Researcher: The target is the thiamine biosynthesis protein ThiS from Cellulophaga, with this sequence: MISIVVNEKRMGIEENSNVIHLLNHLKATQDGIAVAINSMVISKDFWKYEILFENDVVLIIKATQGG

The starting nanobody, numbered sequentially like the target, is: QVQLVESGGGLVQAGGSLRLSCAASGRTFSDYNMGWFRQAQGKEREFVATILAPSLTTYYTNSVKGRFTISRDDATNTVYLQMNSLKPEDTAIYYCAAWDVDAIPSDDDDDDGYYWGQGTQVTVSS

This is the structural model for those sequences.
Amino acid sequence: MISIVVNEKRMGIEENSNVIHLLNHLKATQDGIAVAINSMVISKDFWKYEILFENDVVLIIKATQGG
Amino acid sequence: QVQLVESGGGLVQAGGSLRLSCAASGRTFSDYNMGWFRQAQGKEREFVATILAPSLTTYYTNSVKGRFTISRDDATNTVYLQMNSLKPEDTAIYYCAAWDVDAIPSDDDDDDGYYWGQGTQVTVSS
């Protein structure tokens, strides 16, 4: 378990989790959102490669108006 | 509930400045994260800047860092986007958004706690 901050709330997640794992854990949509880690926006093509580490600061926000 | 009205858009030459305003009504403004998004013709809407509640932490997309500043004025229930050193690629419809501090966009929800304004056009000519 590592501890990260998501939308300013601290949470735990399994070690070696990537952005896709985090979004699934949160039951977040993967369409029409923006994800930033430590003030860097991570494009959707790289979410599966982006491993989360202890104390990473993650922002998940809506980017497009969903249907 | 929350209503958002954007203003301040217009036509400006490259290198110029504009200040966008988003007046919010309804609930206490301090309980909402606020942000600016933009959509250029033929592209998906993209994140520009946000100011989080209650921390007042700001985030910017990389292409606007150092040029755009988001701020809020609790006395007038308004969030601002100061846009300096404008470039033609900043041309877009700019949307104000507000969402609850706890909101995580979800596949299951028709309404995930985000409120959107109708947008204001910003056009930057070369």

Modeller: Every structure and binding outcome here comes from computation, and none from measurement.

Researcher: The first round changes the binder's CDR3 with V101->G/D102->Y/A103->I. What happens?

Modeller: Predicted binding is improved, and this becomes the incumbent. Y102 gives up the aspartate's salt bridge with target K9 and packs against target E8, which loses its contacts with binder L52 and S55. I103 keeps the backbone hydrogen bond to target N7, which G101 still only grazes. Binder I104 and P105 also reach target L26 and I60, respectively. The loop may sit more snugly, but no single swap can take the credit.

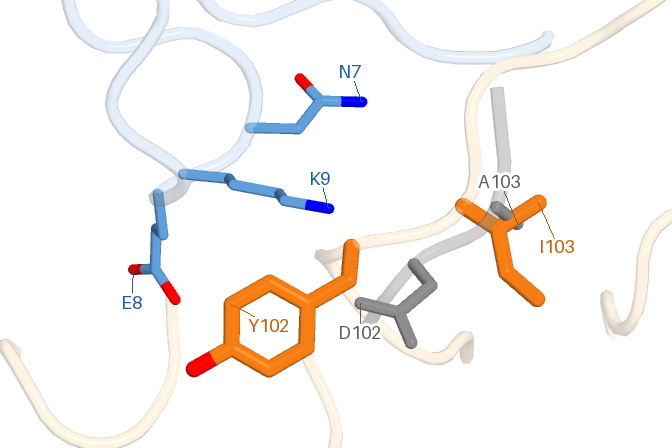
D102->Y and A103->I beside target N7, E8 and K9, with old side chains gray, new ones orange and target residues blue. Each close-up shows one of several predicted models, with close polar atoms joined by dashes; the text goes by what most predictions agree on, which may be fewer bonds.

Researcher: What about Y102->D/S106->T, also in CDR3?

Modeller: Predicted binding is essentially unchanged, so the incumbent stays. D102 recovers the salt bridge with target K9, and binder L52 and S55 return to target E8, but the new contacts with target L26 and I60 disappear. These may roughly cancel. T106, like the serine, only brushes target K27 and T29.

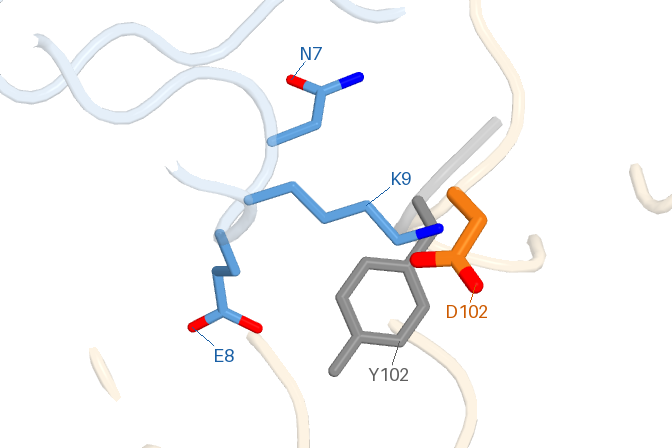
Y102->D with target N7, E8 and K9.

Researcher: How does I103->G/P105->L/S106->Y fare in the same loop?

Modeller: It gives a large predicted loss. In the incumbent, P105 makes a backbone-to-backbone hydrogen bond with target T29 and packs against target I33, I60, I61 and K62. The variant has no reliable pose, so I can't trace new contacts. Losing that well-connected proline is a plausible cause, though the other swaps may contribute.

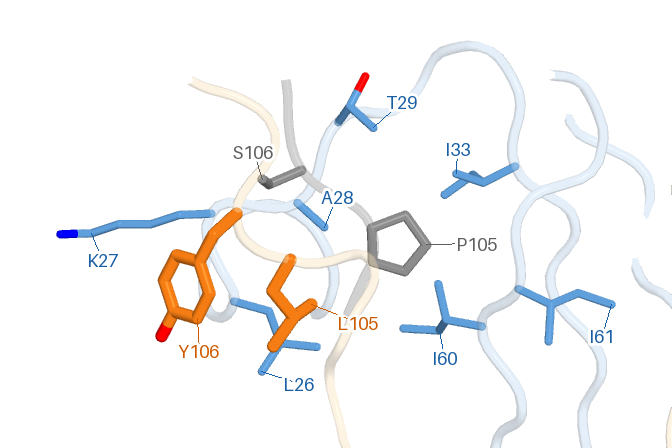
P105->L and S106->Y with target L26, K27, A28, T29, I33, I60 and I61.

Researcher: And two aromatics, I103->Y/P105->F?

Modeller: The pair is computed to be unfavorable. The model can't place this binder confidently, leaving the fate of the bonds to target N7 and T29 unknown. Phenylalanine is hydrophobic, like the isoleucines around the proline, but it may be the wrong shape. Its effect can't be separated from the tyrosine's.

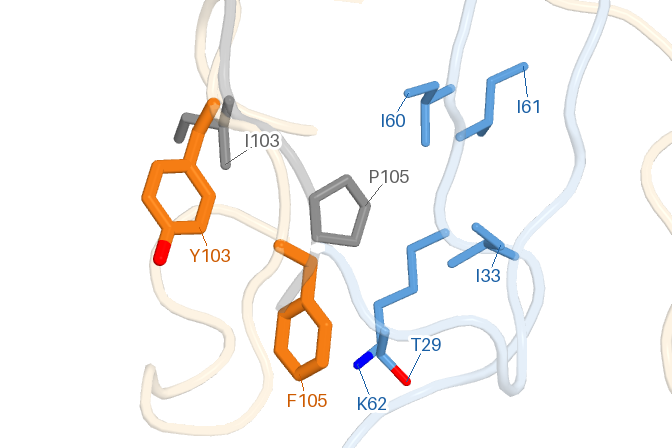
P105->F and I103->Y with target T29, I33, I60, I61 and K62.

Researcher: What do two glycines do, P105->G/S106->G?

Modeller: The modelled interaction gets much weaker, and no dependable pose emerges. S106 has little contact to lose, whereas P105 has plenty. Adjacent glycines remove side-chain packing and probably loosen the loop too.

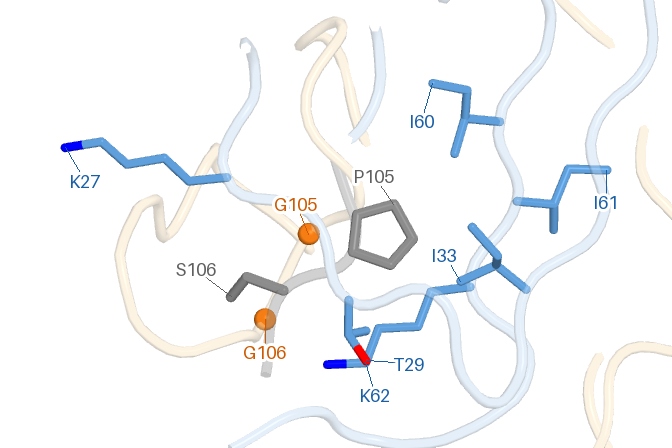
P105->G and S106->G with target K27, T29, I33, I60, I61 and K62.

Researcher: Next is L52->V/Y59->G/D110->W, two swaps in CDR2 and one in CDR3.

Modeller: That is predicted to impair binding. V52 keeps the leucine's contact with target L59. Binder Y59 lies against target A36, S39 and L59, while glycine merely skims the last two. W110 packs on target K62, which the aspartate hardly reaches, and binder T58 and Y60 gain backbone hydrogen bonds to target S39. The additions may fail to make up for the lost packing, but the responsible swap is unclear.

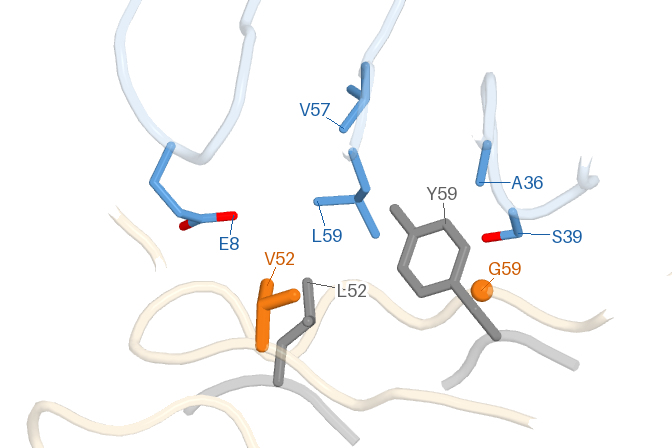
Y59->G and L52->V with target E8, A36, S39, V57 and L59.

Researcher: What does S106->T do by itself?

Modeller: It leaves predicted binding about level, and the incumbent stands. Either side chain sits at the fringe of target K27 and T29, so an extra methyl group has little to act on. Elsewhere, binder D112 gains contact with target K62 and P105 loses target I61. This suggests that Y102->D is also near neutral in the earlier pair.

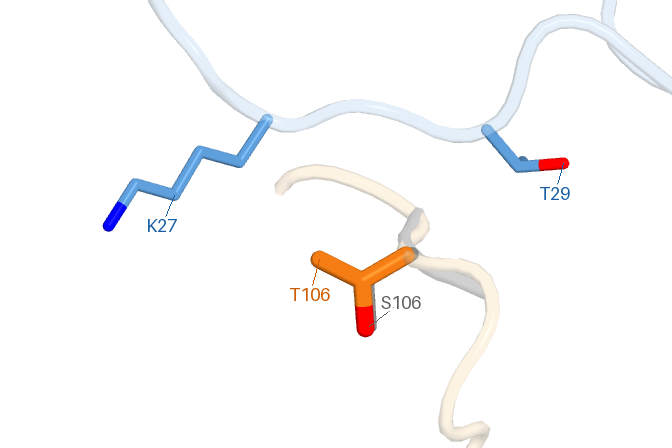
S106->T with target K27 and T29.

Researcher: How about L52->Y/D112->Y, one in CDR2 and one in CDR3?

Modeller: Predicted binding is sharply reduced. In the incumbent, binder L52 packs against target L59, and D112 scarcely meets target K62. The variant's pose is too uncertain to read. A bulky ring might crowd the leucine's site, or the lost negative charge near the lysine might matter.

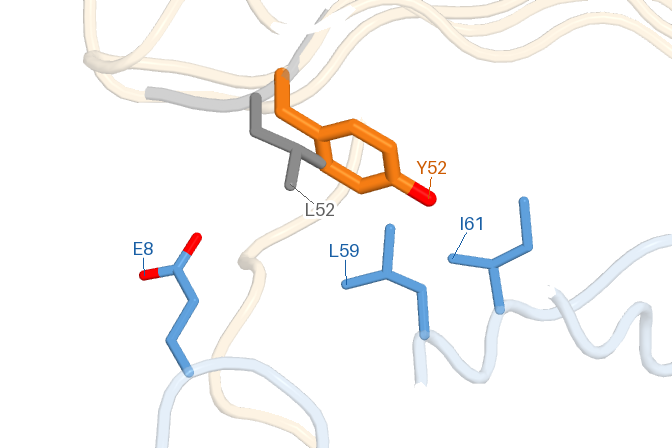
L52->Y with target E8, L59 and I61.

Researcher: And polar side chains in those two loops, Y59->S/G101->Q?

Modeller: The result is a predicted loss, again without a trustworthy pose. Serine is probably too small to cover the tyrosine's patch on target A36, S39 and L59. Glutamine adds bulk where glycine just brushes target N7. Either could be responsible.

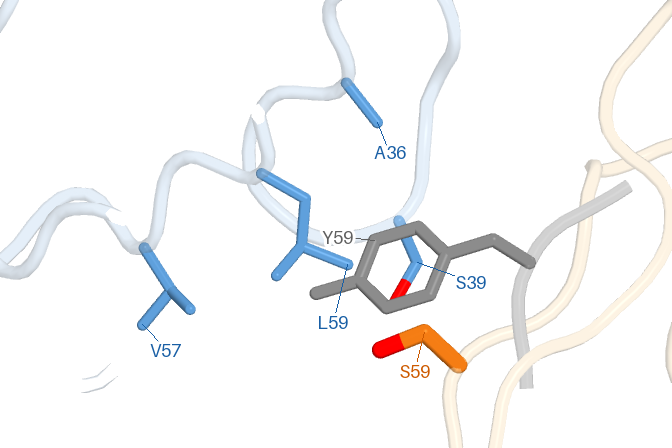
Y59->S with target A36, S39, V57 and L59.

Researcher: What happens with P105->G alone?

Modeller: It is computed to be strongly unfavorable, and the model finds no convincing placement. This isolates the proline. Glycine could still offer a backbone hydrogen bond to target T29, so the likely problem is losing the ring, which both stiffens the loop and packs against target I33, I60, I61 and K62.

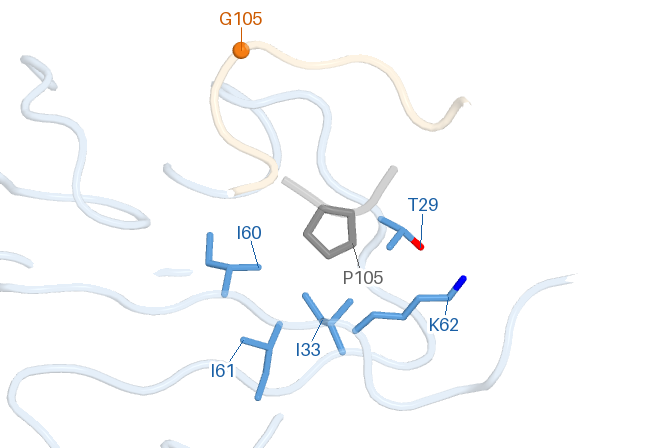
P105->G, laid onto the earlier design's pose, with target T29, I33, I60, I61 and K62.

Researcher: Now P54->S/S106->T, in CDR2 and CDR3?

Modeller: This brings a predicted gain and becomes the incumbent. P54 has no steady target contact, whereas the hydroxyl of S54 hydrogen bonds to target E8. T106 stays peripheral, now also grazing target A28, and framework F37 gains packing on target I61. Since S106->T alone makes little difference, the serine at 54 is the likelier source.

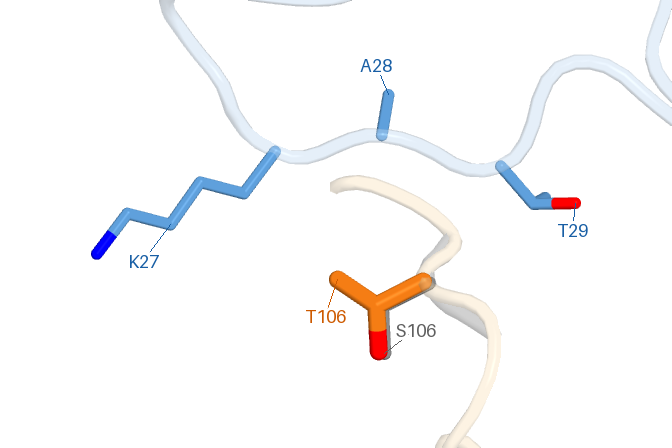
S106->T with target K27, A28 and T29.

Researcher: What about Y59->V on its own in CDR2?

Modeller: The modelled interaction gets much stronger, making this the new incumbent. Valine keeps the packing on target S39 but gives up target A36 and L59, and binder K65 loses its hydrogen bond to the S39 backbone. The contacts don't explain the gain. Perhaps a compact, branched side chain supports the binder's strand and fits more easily than tyrosine, while glycine and serine offer too little.

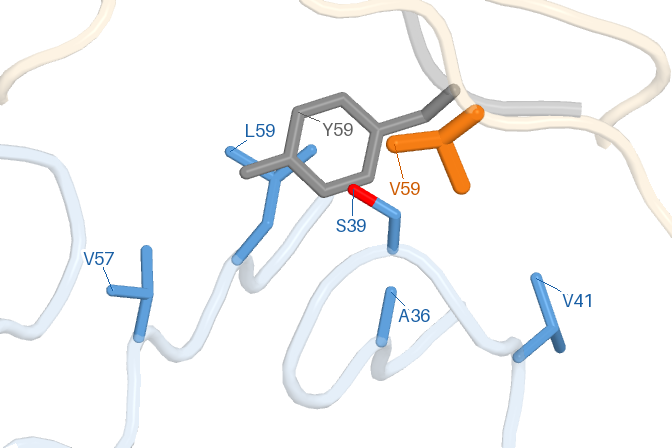
Y59->V with target A36, S39, V41, V57 and L59.

Researcher: Suppose three positions return to their starting residues, V59->Y/G101->V/T106->S?

Modeller: That is predicted to impair binding severely. Y59 regains target A36 and L59, V101 packs on target E8, and S106 remains marginal. Binder R45 and P105 also pick up target T64 and I61, respectively, so added contacts are no guarantee of a better prediction. Undoing the valine at 59 is the main suspect, given its effect alone.

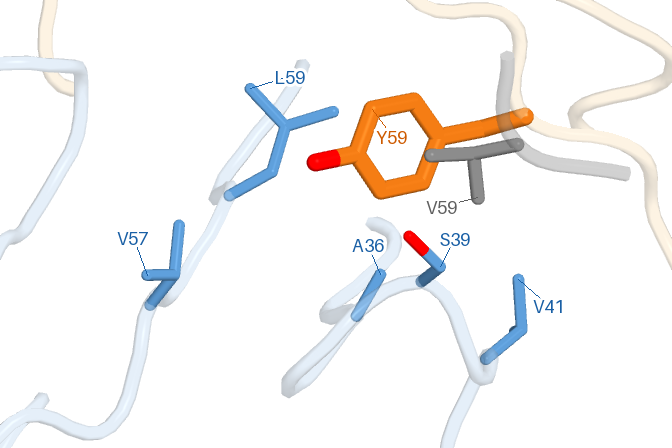
V59->Y with target A36, S39, V41, V57 and L59.

Researcher: How does G101->S/Y102->D/I103->V do in CDR3?

Modeller: Predicted binding is reduced. S101 adds a hydrogen bond to target E8, and V103 retains the backbone bond to target N7. D102 trades the tyrosine's packing on target E8 and K9 for a salt bridge with K9. Exposed polar contacts compete with water and may not repay lost packing. Still, Y102->D looks neutral earlier, so I can't pin the loss on it.

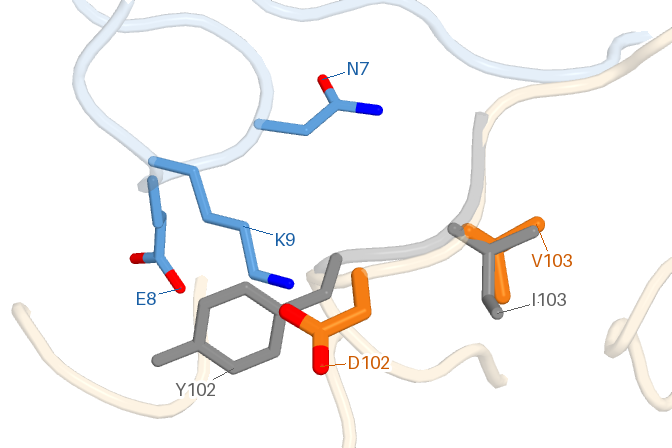
Y102->D and I103->V with target N7, E8 and K9.

Researcher: And P105->V/Y114->R, further along the loop?

Modeller: There is a large predicted loss. V105 keeps only the contact with target K62, losing target I33, I60 and the hydrogen bond to T29. Binder W99 and I104 also let go of target I61 and A28, respectively. R114 preserves the tyrosine's K62 contacts and adds a bond to the target T64 backbone, but puts a positive charge beside a lysine. The proline's removal probably dominates, as it would fit the glycine result.

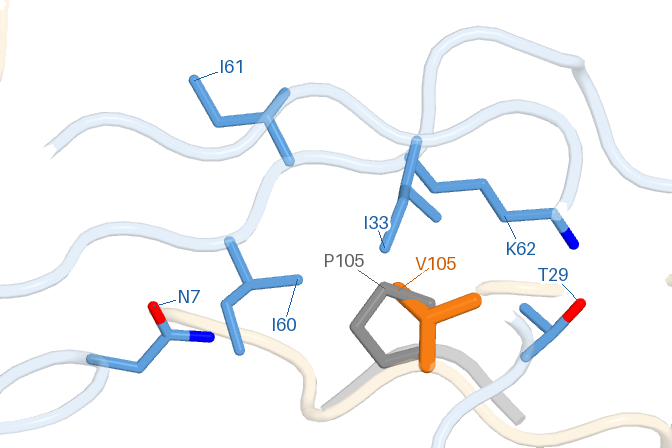
P105->V with target N7, T29, I33, I60, I61 and K62.

Researcher: What comes of V59->Y/Y102->D, in CDR2 and CDR3?

Modeller: The modelled interaction gets far weaker, and the incumbent stays. Y59 reaches target L59 as well as S39. D102 forms its salt bridge with target K9 and leaves E8 to binder L52 and S55, while I104 loses target L26. Restoring tyrosine at 59 is again the likelier cause, though the swaps aren't separated here.

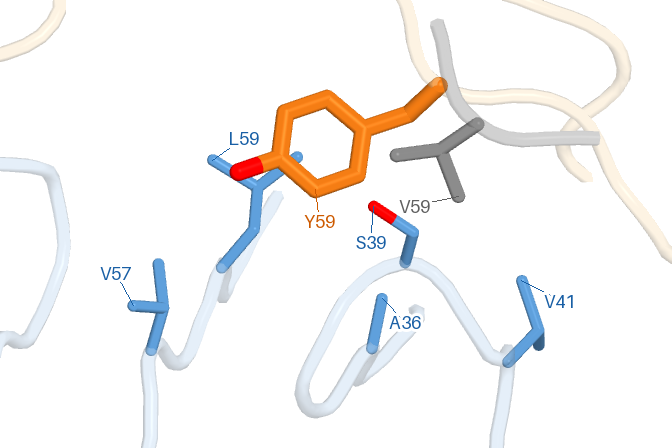
V59->Y with target A36, S39, V41, V57 and L59.

Researcher: Which design is best overall?

Modeller: It is the one carrying P54->S/Y59->V/V101->G/D102->Y/A103->I/S106->T. Its predicted binding is far better than the start's, with moderate confidence in the interface. Its sequence is: QVQLVESGGGLVQAGGSLRLSCAASGRTFSDYNMGWFRQAQGKEREFVATILASSLTTVYTNSVKGRFTISRDDATNTVYLQMNSLKPEDTAIYYCAAWDGYIIPTDDDDDDGYYWGQGTQVTVSS

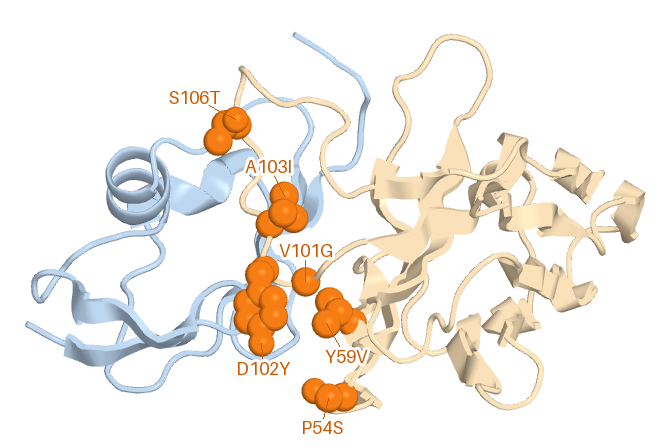
The whole final complex, with the target pale blue, the binder pale orange and side chains that differ from the start as orange spheres.

Researcher: So what does this target want from a binder?

Modeller: The predictions favor proline at binder position 105, bonded through its backbone to target T29 and packed against target I33, I60 and K62. Beside it, hydrophobic I104 covers target N7, L26 and A28, and the I103 backbone bonds to N7. Binder F37, F47 and W99 surround target I61 with aromatics, while Y114 and acidic D111 engage target K62. Those four aromatics and the acid are mostly supported by contacts, since only Y114 is varied.

In CDR2, the predictions favor compact valine at 59, against target S39, and retain leucine at 52. Serine at 54 appears helpful, although its bond to target E8 isn't a steady feature of the final model. G101, Y102 and I103 are favored as a group, and 106 accepts serine or threonine.

They argue against replacing P105 or restoring tyrosine at 59 and, less firmly, against glycine or serine at 59 and paired tyrosines at 52 and 112. An extra hydrogen bond or salt bridge is not, by itself, a reason to expect tighter binding.